# An antibody Fv against a four-helix bundle protein

This site posed the problem of gripping a helical surface rich in lysine, arginine, glutamate and polar amides, with only a few hydrophobic side chains among them. Such groups are comfortable in water, so a binder covering them has to replace the hydrogen bonds it takes away. The target was a four-helix bundle protein from a Patescibacteria bacterium.

Target sequence: MKYHEHYSYQIGYKLSNIIWKIVKKWDYFSQDTIGKQLVRSIDAISSNIAEGWHRYYKKDKILFFNYSRSSFYESLDFINKAINRNLITKEESQIIQNLIREFPKSMNGLIKGTKENLKK

Starting Fv: VH: QVQLVQSGAEVKKPGSSVKVSCKASGGIFSYYTFSWVRQAPGQGLEWMGGINVLLGFTNYAQKFQGRVTITADESTSTAYMELSSLRSEDTAVYYCARSHLYDYDSSSSSYYALDIWGQGTTVTVSS VL: QSALTQPASVSASPGQSITISCTGTSSDMGDDSDVSWYQQHPGKAPKLLIFDASKRPSGVSHRFSGSKSGNTASLTISGLQAEDEADYYCASYLSGGAYVFGTGTKVTVL

Predicted complex (target, then binder):
């Protein structure tokens, strides 16, 4: 299995593209403040999976997968702020929420599988 | 009304393939995950695989790896399951079922559960 | 992949309560799993009874209740009625759209 075929990566990558399209529609102030932070954190979800996948040692893999999970929750906090500021529509929020709910189980499974199935 | 309507019964010879369709009505098709579950005569329910339509992501039970292909066509709101290299043991009723991961406008949601089922498609494999 | 373990059959008289157990490994039934229960009458498709271990969909009788502790989920049917005679299945959602089903329990109303 390649890194980009894992469910956690597919969720993160799709979220990255959805958030990009949403933030591109915002006014300059929103883009330059919360928009920058959200794009950075949402993109880190998939990129940390890619990095962890290509690390040699189990401990390094788990570290980067934890970074991905941390970036996911950071992104949730920014998304909630964006919703409260009326920057994300109800329709956009529904698509985002359908992906968000899938990520924790998937990432927890990846970390668990890495701990149990890899020999160092 | 939310419905899953499956294609009709099929009689197949060993070694051939079968492709069952599952047409969904109601809701936005890409919001759902669709599963295929089979039941041999007198036996229990057995999950075969599923597809997340928005992602195009498929997952298959290990038992069916290499023989099952699950696809979705958003333009027709139809999910498909194809099972190849049929054997007599593949004689069963094949169900499609839908999970609803999130319903923003509902006070009650069936998270991760299979809330709507098709009627089933009987596939008989015999010489 | 092993199915979740359920008793093969349970029987009781009308008005009594029964409980059906559903047990799996920690991988299949651990803290992150979501358990659902399904009722199937002969010749019909399964119907969702319980989701998220203990929640009822709209239109399902309050006589059906569910719980989960550790790697075991339970379905309780109180005030047993003739129409409750059916097969009952648990299922656990794992990840990526994957499910594992229980072996099934035939409920007989005496």
């Amino acid at each position: 299995m390649k890194y980009h075929e894992h469910y956690s990566y597919q969720i993160g990558y799709k979220l990255s593209n959805i958030i990009w399209k949403i933030v591109k529609k915002w006014d300059y102030f929103s883009q330059d403040t919360i928009g920058k932070q959200l794009v950075r954190s949402i993109d880190a979800i998939s990129s940390n999976i890619a990095e962890g996948w290509h690390r040699y040692y189990k401990k390094d893999k788990i570290l980067f997968f934890n970074y991905s999970r941390s970036s996911f929750y950071e992104s949730l906090d920014f998304i909630n702020k964006a919703i409260n500021r009326n920057l994300i529509t109800k329709e956009e929020s529904q698509i985002i929420q359908n992906l968000i709910r899938e990520f924790p189980k998937s990432m927890n499974g990846l970390i668990k599988g890495t701990k149990e199935n890899l020999k160092k | 009304q939310v419905q899953l309507v499956q294609s009709g019964a099929e009689v197949k010879k060993p070694g051939s393939s079968v492709k069952v369709s599952c047409k969904a009505s109601g809701g936005i098709f890409s919001y759902y995950t669709f599963s295929w579950v089979r039941q041999a005569p007198g036996q229990g329910l057995e999950w075969m695989g599923g597809i997340n339509v928005l992602l195009g992501f498929t997952n298959y039970a290990q038992k069916f790896q290499g023989r099952v292909t699950i696809t979705a066509d958003e333009s027709t709101s139809t999910a498909y399951m194809e099972l190849s290299s049929l054997r007599s043991e593949d004689t069963a009723v094949y169900y499609c079922a839908r999970s609803h991961l999130y319903d923003y406008d509902s006070s009650s949601s069936s998270y991760y559960a299979l809330d709507i089922w098709g009627q089933g498609t009987t596939v008989t494999v015999s010489s | 992949q092993s199915a979740l373990t359920q008793p093969a059959s349970v029987s009781a008289s009308p008005g009594q309560s029964i409980t059906i157990s559903c047990t799996g490994t920690s991988s299949d039934m651990g803290d992150d799993s979501d358990v659902s229960w399904y009722q199937q009458h002969p010749g019909k498709a399964p119907k969702l009874l319980i989701f998220d271990a203990s929640k009822r969909p709209s239109g399902v009788s309050h006589r059906f209740s569910g719980s989960k502790s550790g790697n075991t989920a339970s379905l309780t049917i109180s005030g047993l009625q003739a129409e409750d005679e059916a097969d009952y299945y648990c299922a656990s959602y794992l990840s990526g759209g994957a499910y594992v089903f229980g072996t099934g329990t035939k409920v007989t109303v005496l």

All structures and outcomes here were computed, not measured, and may be mistaken. Each trial applied one or more swaps to the incumbent, the best design up to that point, and was compared with it. Numbering runs sequentially along each chain rather than following an antibody scheme.

## 1. Heavy-chain Y31F/L101G

Heavy-chain Tyr31 in CDR-H1 lay against target Gln94 and Ile95, and heavy-chain Leu101 in CDR-H3 against target Glu102. The pair scored about level with the incumbent and was not kept. Phenylalanine retained both of tyrosine's partners, while glycine made no lasting contact. The hydroxyl and the leucine side chain both seemed dispensable, unless their effects cancelled.

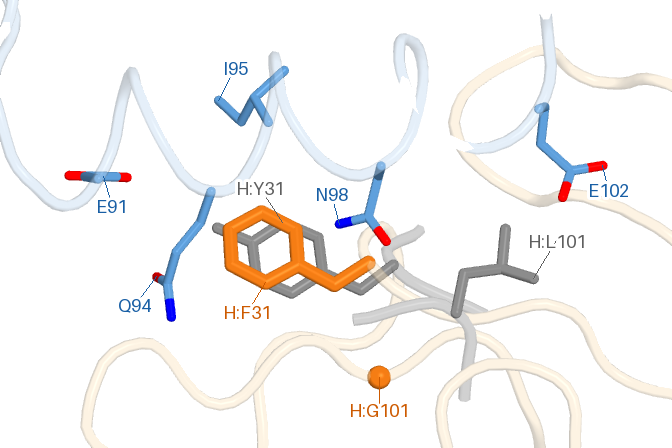
Heavy-chain Y31F/L101G near target Gln94, Ile95 and Glu102, with old side chains in gray, new ones in orange and target residues in blue. Here and below, any dashes link polar atoms that lie close in one sampled model; the discussion ignores those that don't recur across predictions.

## 2. Light-chain D34L

Light-chain Asp34 in CDR-L1 formed a salt bridge with target Lys105. Leucine scored far below the incumbent, and the complex could not be modelled with confidence. A hydrocarbon side chain probably left the lysine's charge poorly compensated.

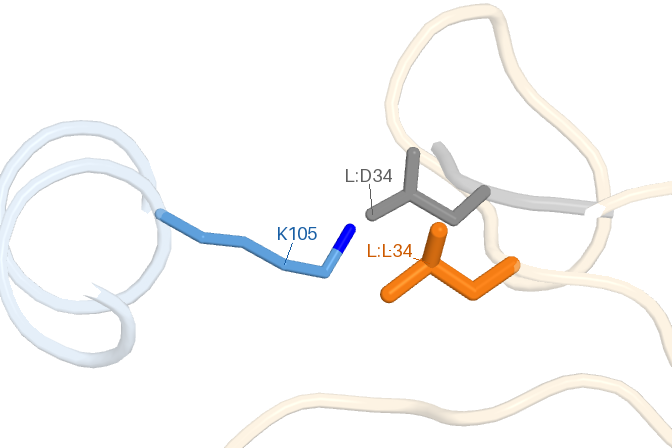
Light-chain D34L beside target Lys105.

## 3. Light-chain D32H/S33F

In CDR-L1, light-chain Asp32 hydrogen-bonded to target Asn108 and, through its own backbone, to target Lys105, which light-chain Ser33 only grazed. The swaps were computed to be strongly unfavorable, and no reliable binding geometry emerged. Two rings may have crowded the loop, but neither could be blamed individually.

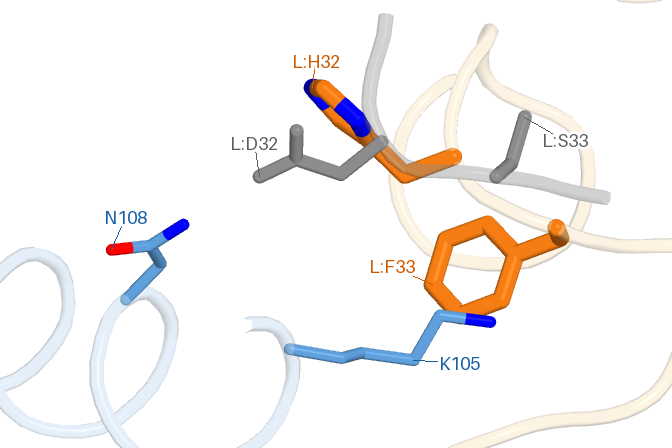
Light-chain D32H/S33F with target Lys105 and Asn108.

## 4. Heavy-chain L101F

Here heavy-chain Leu101, which rested on target Glu102, became phenylalanine. This variant was far inferior by the score, and its placement on the target was uncertain. Since glycine had been tolerated in trial 1, too much bulk was a likelier cause than the loss of leucine's contact.

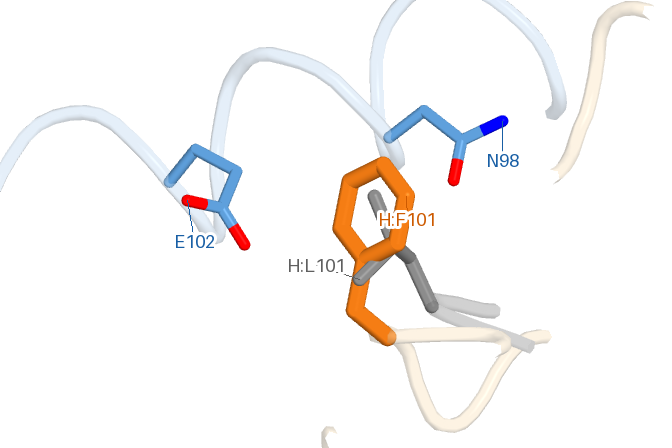
Heavy-chain L101F near target Asn98 and Glu102.

## 5. Heavy-chain S30K/Y31F/L101G

This trial joined the swaps of trial 1 to one at heavy-chain Ser30, a CDR-H1 residue with no persistent target contact. Heavy-chain Tyr31 had leaned on target Gln94 and Ile95, and heavy-chain Leu101 on target Glu102. The combination scored far above the incumbent and replaced it.

Heavy-chain Lys30 brushed target Ile95, heavy-chain Phe31 added target Asn98 to its partners, and heavy-chain Gly101 lightly touched target Asn98 and Arg101. Heavy-chain Tyr102 reached target Gln94, and the backbone of heavy-chain Tyr111 hydrogen-bonded to target Arg101, although heavy-chain Leu54 lost its packing against target Lys14. Comparison with trial 1 pointed to S30K as the deciding swap, at least alongside the other two. Its own faint contact did not explain so large a gain.

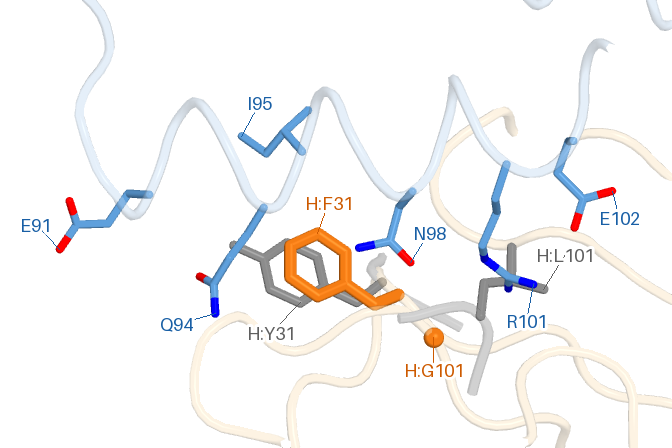
Heavy-chain Y31F/L101G with target Gln94, Ile95, Asn98, Arg101 and Glu102.

## 6. Heavy-chain A113G and light-chain D32T

Heavy-chain Ala113 in CDR-H3 had no steady partner on the target, while light-chain Asp32 hydrogen-bonded to target Lys105 through its backbone. Superior by the score, the double swap became the incumbent.

The glycine stayed out of contact, and the threonine hydrogen-bonded to target Lys105. Heavy-chain Tyr112 gained packing and a hydrogen bond with target Glu102, and the backbone of light-chain Tyr93 bonded to target Lys105. The loops may have settled more closely around these charges, though the credit could not be divided between the swaps.

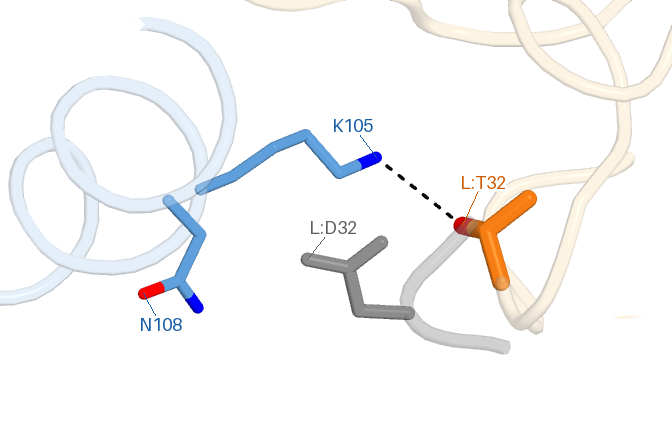
Light-chain D32T near target Lys105 and Asn108.

## 7. Light-chain M29I

Light-chain Met29 in CDR-L1 made no sustained contact with the target. Isoleucine was computed to be favorable and was carried forward. It made no contact either, but light-chain Ser27 gained a hydrogen bond to target Lys112, and heavy-chain Leu54 came to rest on target Asn98. The stiffer, branched side chain may have helped shape the loop from within.

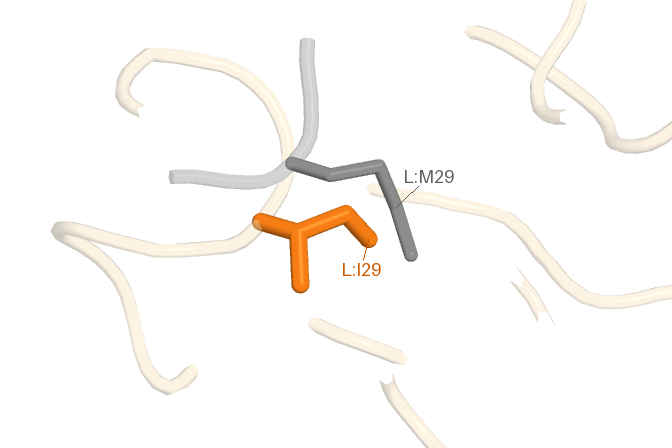
Light-chain M29I, with no target residue near enough to be drawn.

## 8. Heavy-chain F31D/Y102F

Heavy-chain Phe31 covered target Gln94, Ile95 and Asn98. Heavy-chain Tyr102 in CDR-H3 lay against target Gln94 and Gln97, with its backbone hydrogen-bonded to target Asn98. The variant scored far below the incumbent.

Aspartate lost target Ile95 and only skimmed the two amides. The new phenylalanine packed against target Gln97 and Arg101, and its backbone bond shifted to target Gln94. Heavy-chain Leu54 lost contacts with target Lys14 and Asn98. Putting a small charge where a ring had covered isoleucine was a plausible cause, but Y102F may have contributed.

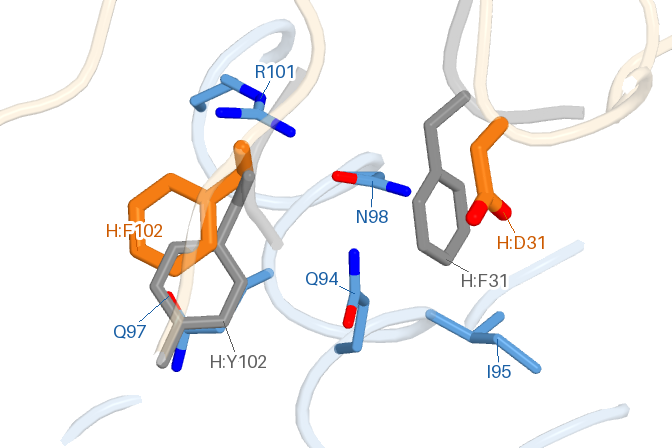
Heavy-chain F31D/Y102F with target Gln94, Ile95, Gln97, Asn98 and Arg101.

## 9. Heavy-chain Y104D/Y112E and light-chain Y93I

In CDR-H3, heavy-chain Tyr104 rested on target Lys90 and Gln94, and heavy-chain Tyr112 both packed against and hydrogen-bonded to target Arg101 and Glu102. Light-chain Tyr93 in CDR-L3 bonded to target Glu102 and, by its backbone, to target Lys105. Replacing all three was computed to be highly unfavorable and left no trustworthy model of the complex. Acids near target Lys90 and Arg101 apparently could not make up for three lost phenol rings, whose separate costs stayed unknown.

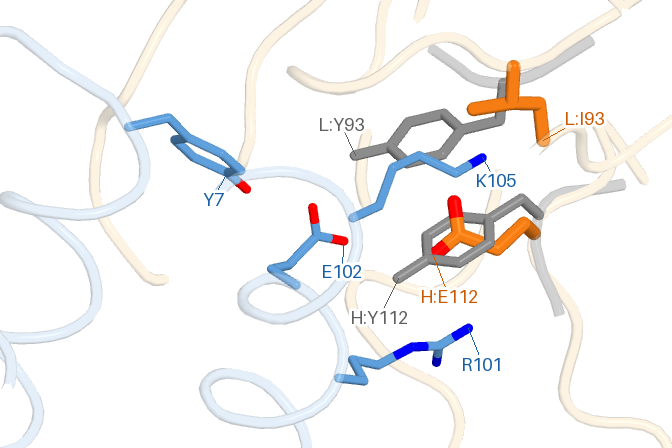
Heavy-chain Y112E and light-chain Y93I laid onto the earlier design's pose, near target Arg101, Glu102 and Lys105.

## 10. Light-chain Y93L/L94I

Light-chain Tyr93 hydrogen-bonded to target Glu102 and Lys105, and its neighbor, light-chain Leu94, just reached that lysine. By the score the pair was greatly inferior, with no dependable pose. As in trial 9, an aliphatic replacement for the tyrosine could not donate a side-chain hydrogen bond to the glutamate. That was a likely cost, although neither trial tested it alone.

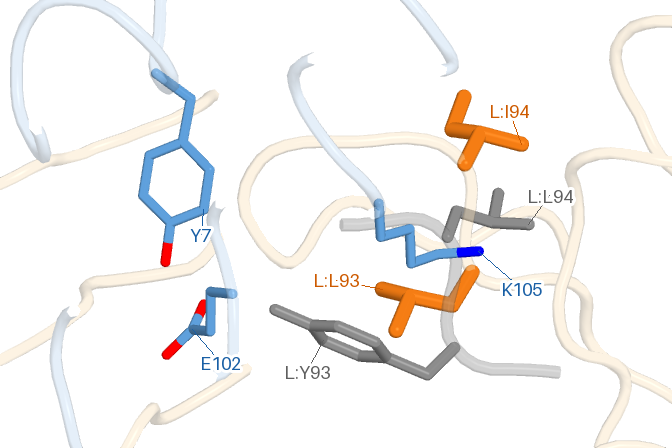
Light-chain Y93L/L94I with target Tyr7, Glu102 and Lys105.

## 11. Light-chain S33D

By this stage, light-chain Ser33 in CDR-L1 had no stable target contact. Aspartate scored about the same, and the incumbent stood. The acid found no partner, suggesting that simply adding negative charge to this loop offered little.

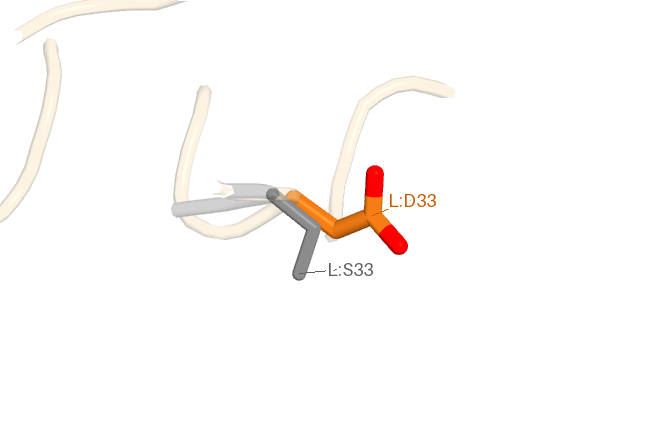
Light-chain S33D, with no target residue within drawing range.

## 12. Heavy-chain S108E

Heavy-chain Ser108 sat in a run of serines in CDR-H3, without a regular partner on the target. The swap was computed to be roughly neutral and was not retained. Glutamate also stayed clear of the target, presumably remaining in water.

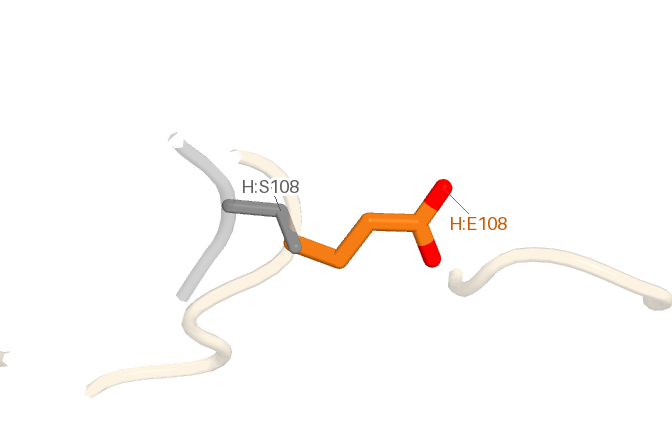
Heavy-chain S108E, with no target residue close enough to show.

## 13. Heavy-chain Y112K

Heavy-chain Tyr112 lay across target Arg101 and Glu102, hydrogen-bonding to both and to the arginine's backbone. Lysine scored below the incumbent. It formed a salt bridge with the glutamate but brought positive charge close to the arginine. Heavy-chain Ser110 gained a bond to that arginine, while heavy-chain Leu54 lost contacts with target Lys14 and Asn98. A neutral, polar ring probably suited these adjacent opposite charges better than a side chain that attracted one and repelled the other.

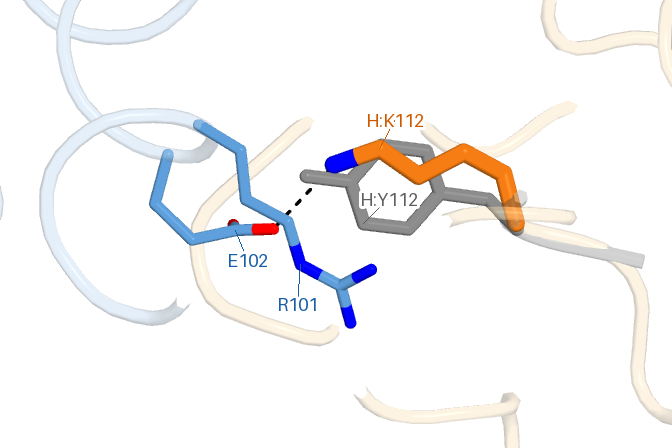
Heavy-chain Y112K beside target Arg101 and Glu102.

## 14. Light-chain G97A

Light-chain Gly97 in CDR-L3 had no consistent contact with the target. The alanine variant scored above the incumbent and took its place. Alanine made no contact either, so the interface offered no explanation. Its methyl group may have restrained the loop's backbone.

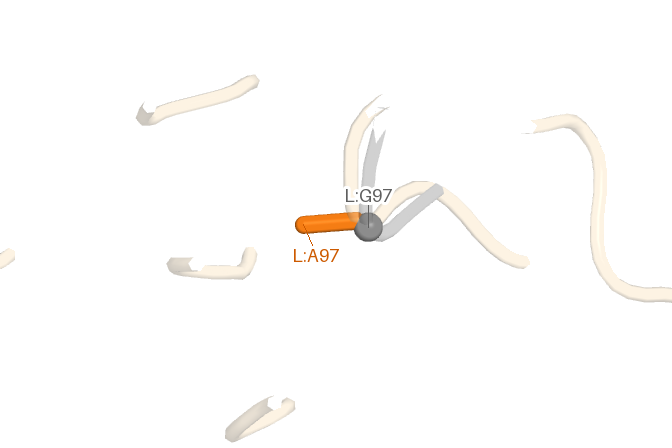
Light-chain G97A, with no target residue near enough to appear.

## 15. Heavy-chain F57V

Heavy-chain Phe57 in CDR-H2 packed against target Tyr7 and Gln10. Valine proved far inferior by the score. It still touched the tyrosine but no longer reached the glutamine, suggesting that this patch needed the breadth of a ring and not merely a hydrophobic group.

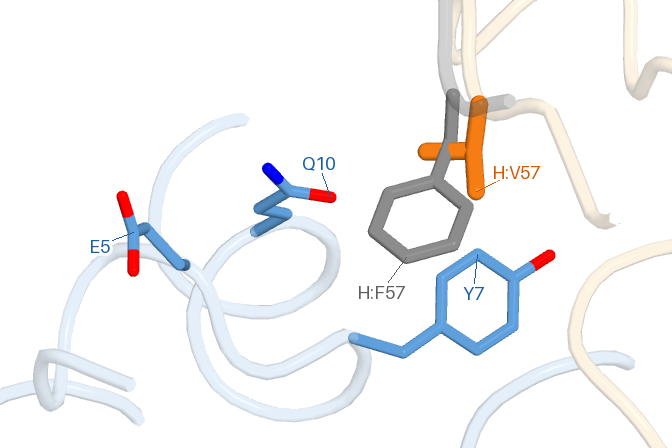
Heavy-chain F57V with target Glu5, Tyr7 and Gln10.

## What the predictions favor

The best design was the incumbent from trial 14, carrying heavy-chain S30K/Y31F/L101G/A113G and light-chain M29I/D32T/G97A. It scored far above the start, and its interface was predicted with confidence.

Final Fv: VH: QVQLVQSGAEVKKPGSSVKVSCKASGGIFKFYTFSWVRQAPGQGLEWMGGINVLLGFTNYAQKFQGRVTITADESTSTAYMELSSLRSEDTAVYYCARSHGYDYDSSSSSYYGLDIWGQGTTVTVSS VL: QSALTQPASVSASPGQSITISCTGTSSDIGDTSDVSWYQQHPGKAPKLLIFDASKRPSGVSHRFSGSKSGNTASLTISGLQAEDEADYYCASYLSGAAYVFGTGTKVTVL

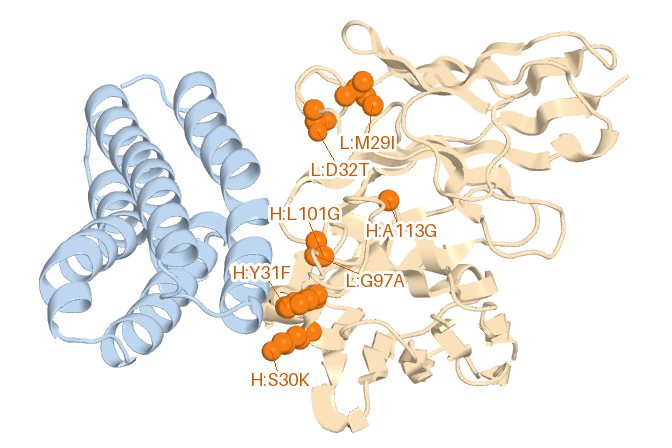
The final complex, with the target in pale blue, the binder in pale orange and side chains that differ from the start as orange spheres.

The predictions favored broad rings over the target's more hydrophobic patches: heavy-chain Phe57 on target Tyr7 and Gln10, and heavy-chain Phe31 on target Gln94, Ile95 and Asn98. Heavy-chain Leu54 and Leu55 covered target Leu99 and its neighbors, and heavy-chain Asp105 paired with target Lys90, though these three were never varied.

Around target Arg101, Glu102 and Lys105, the models favored well-placed polar partners. These were tyrosines at heavy-chain 112 and light-chain 93, an acid at light-chain 34, and a compact hydrogen-bonding residue at light-chain 32. Predicted gains also came from residues with little or no contact, namely light-chain Ile29 and Ala97 and, alongside its companion swaps, heavy-chain Lys30.

The predictions argued against bulk at heavy-chain 101, a small side chain at heavy-chain 57, positive charge at heavy-chain 112 and a hydrophobe at light-chain 34. Combined swaps that stripped rings from the interface, or added them at light-chain 32 and 33, also fared poorly, and extra acids without a partner brought no computed benefit.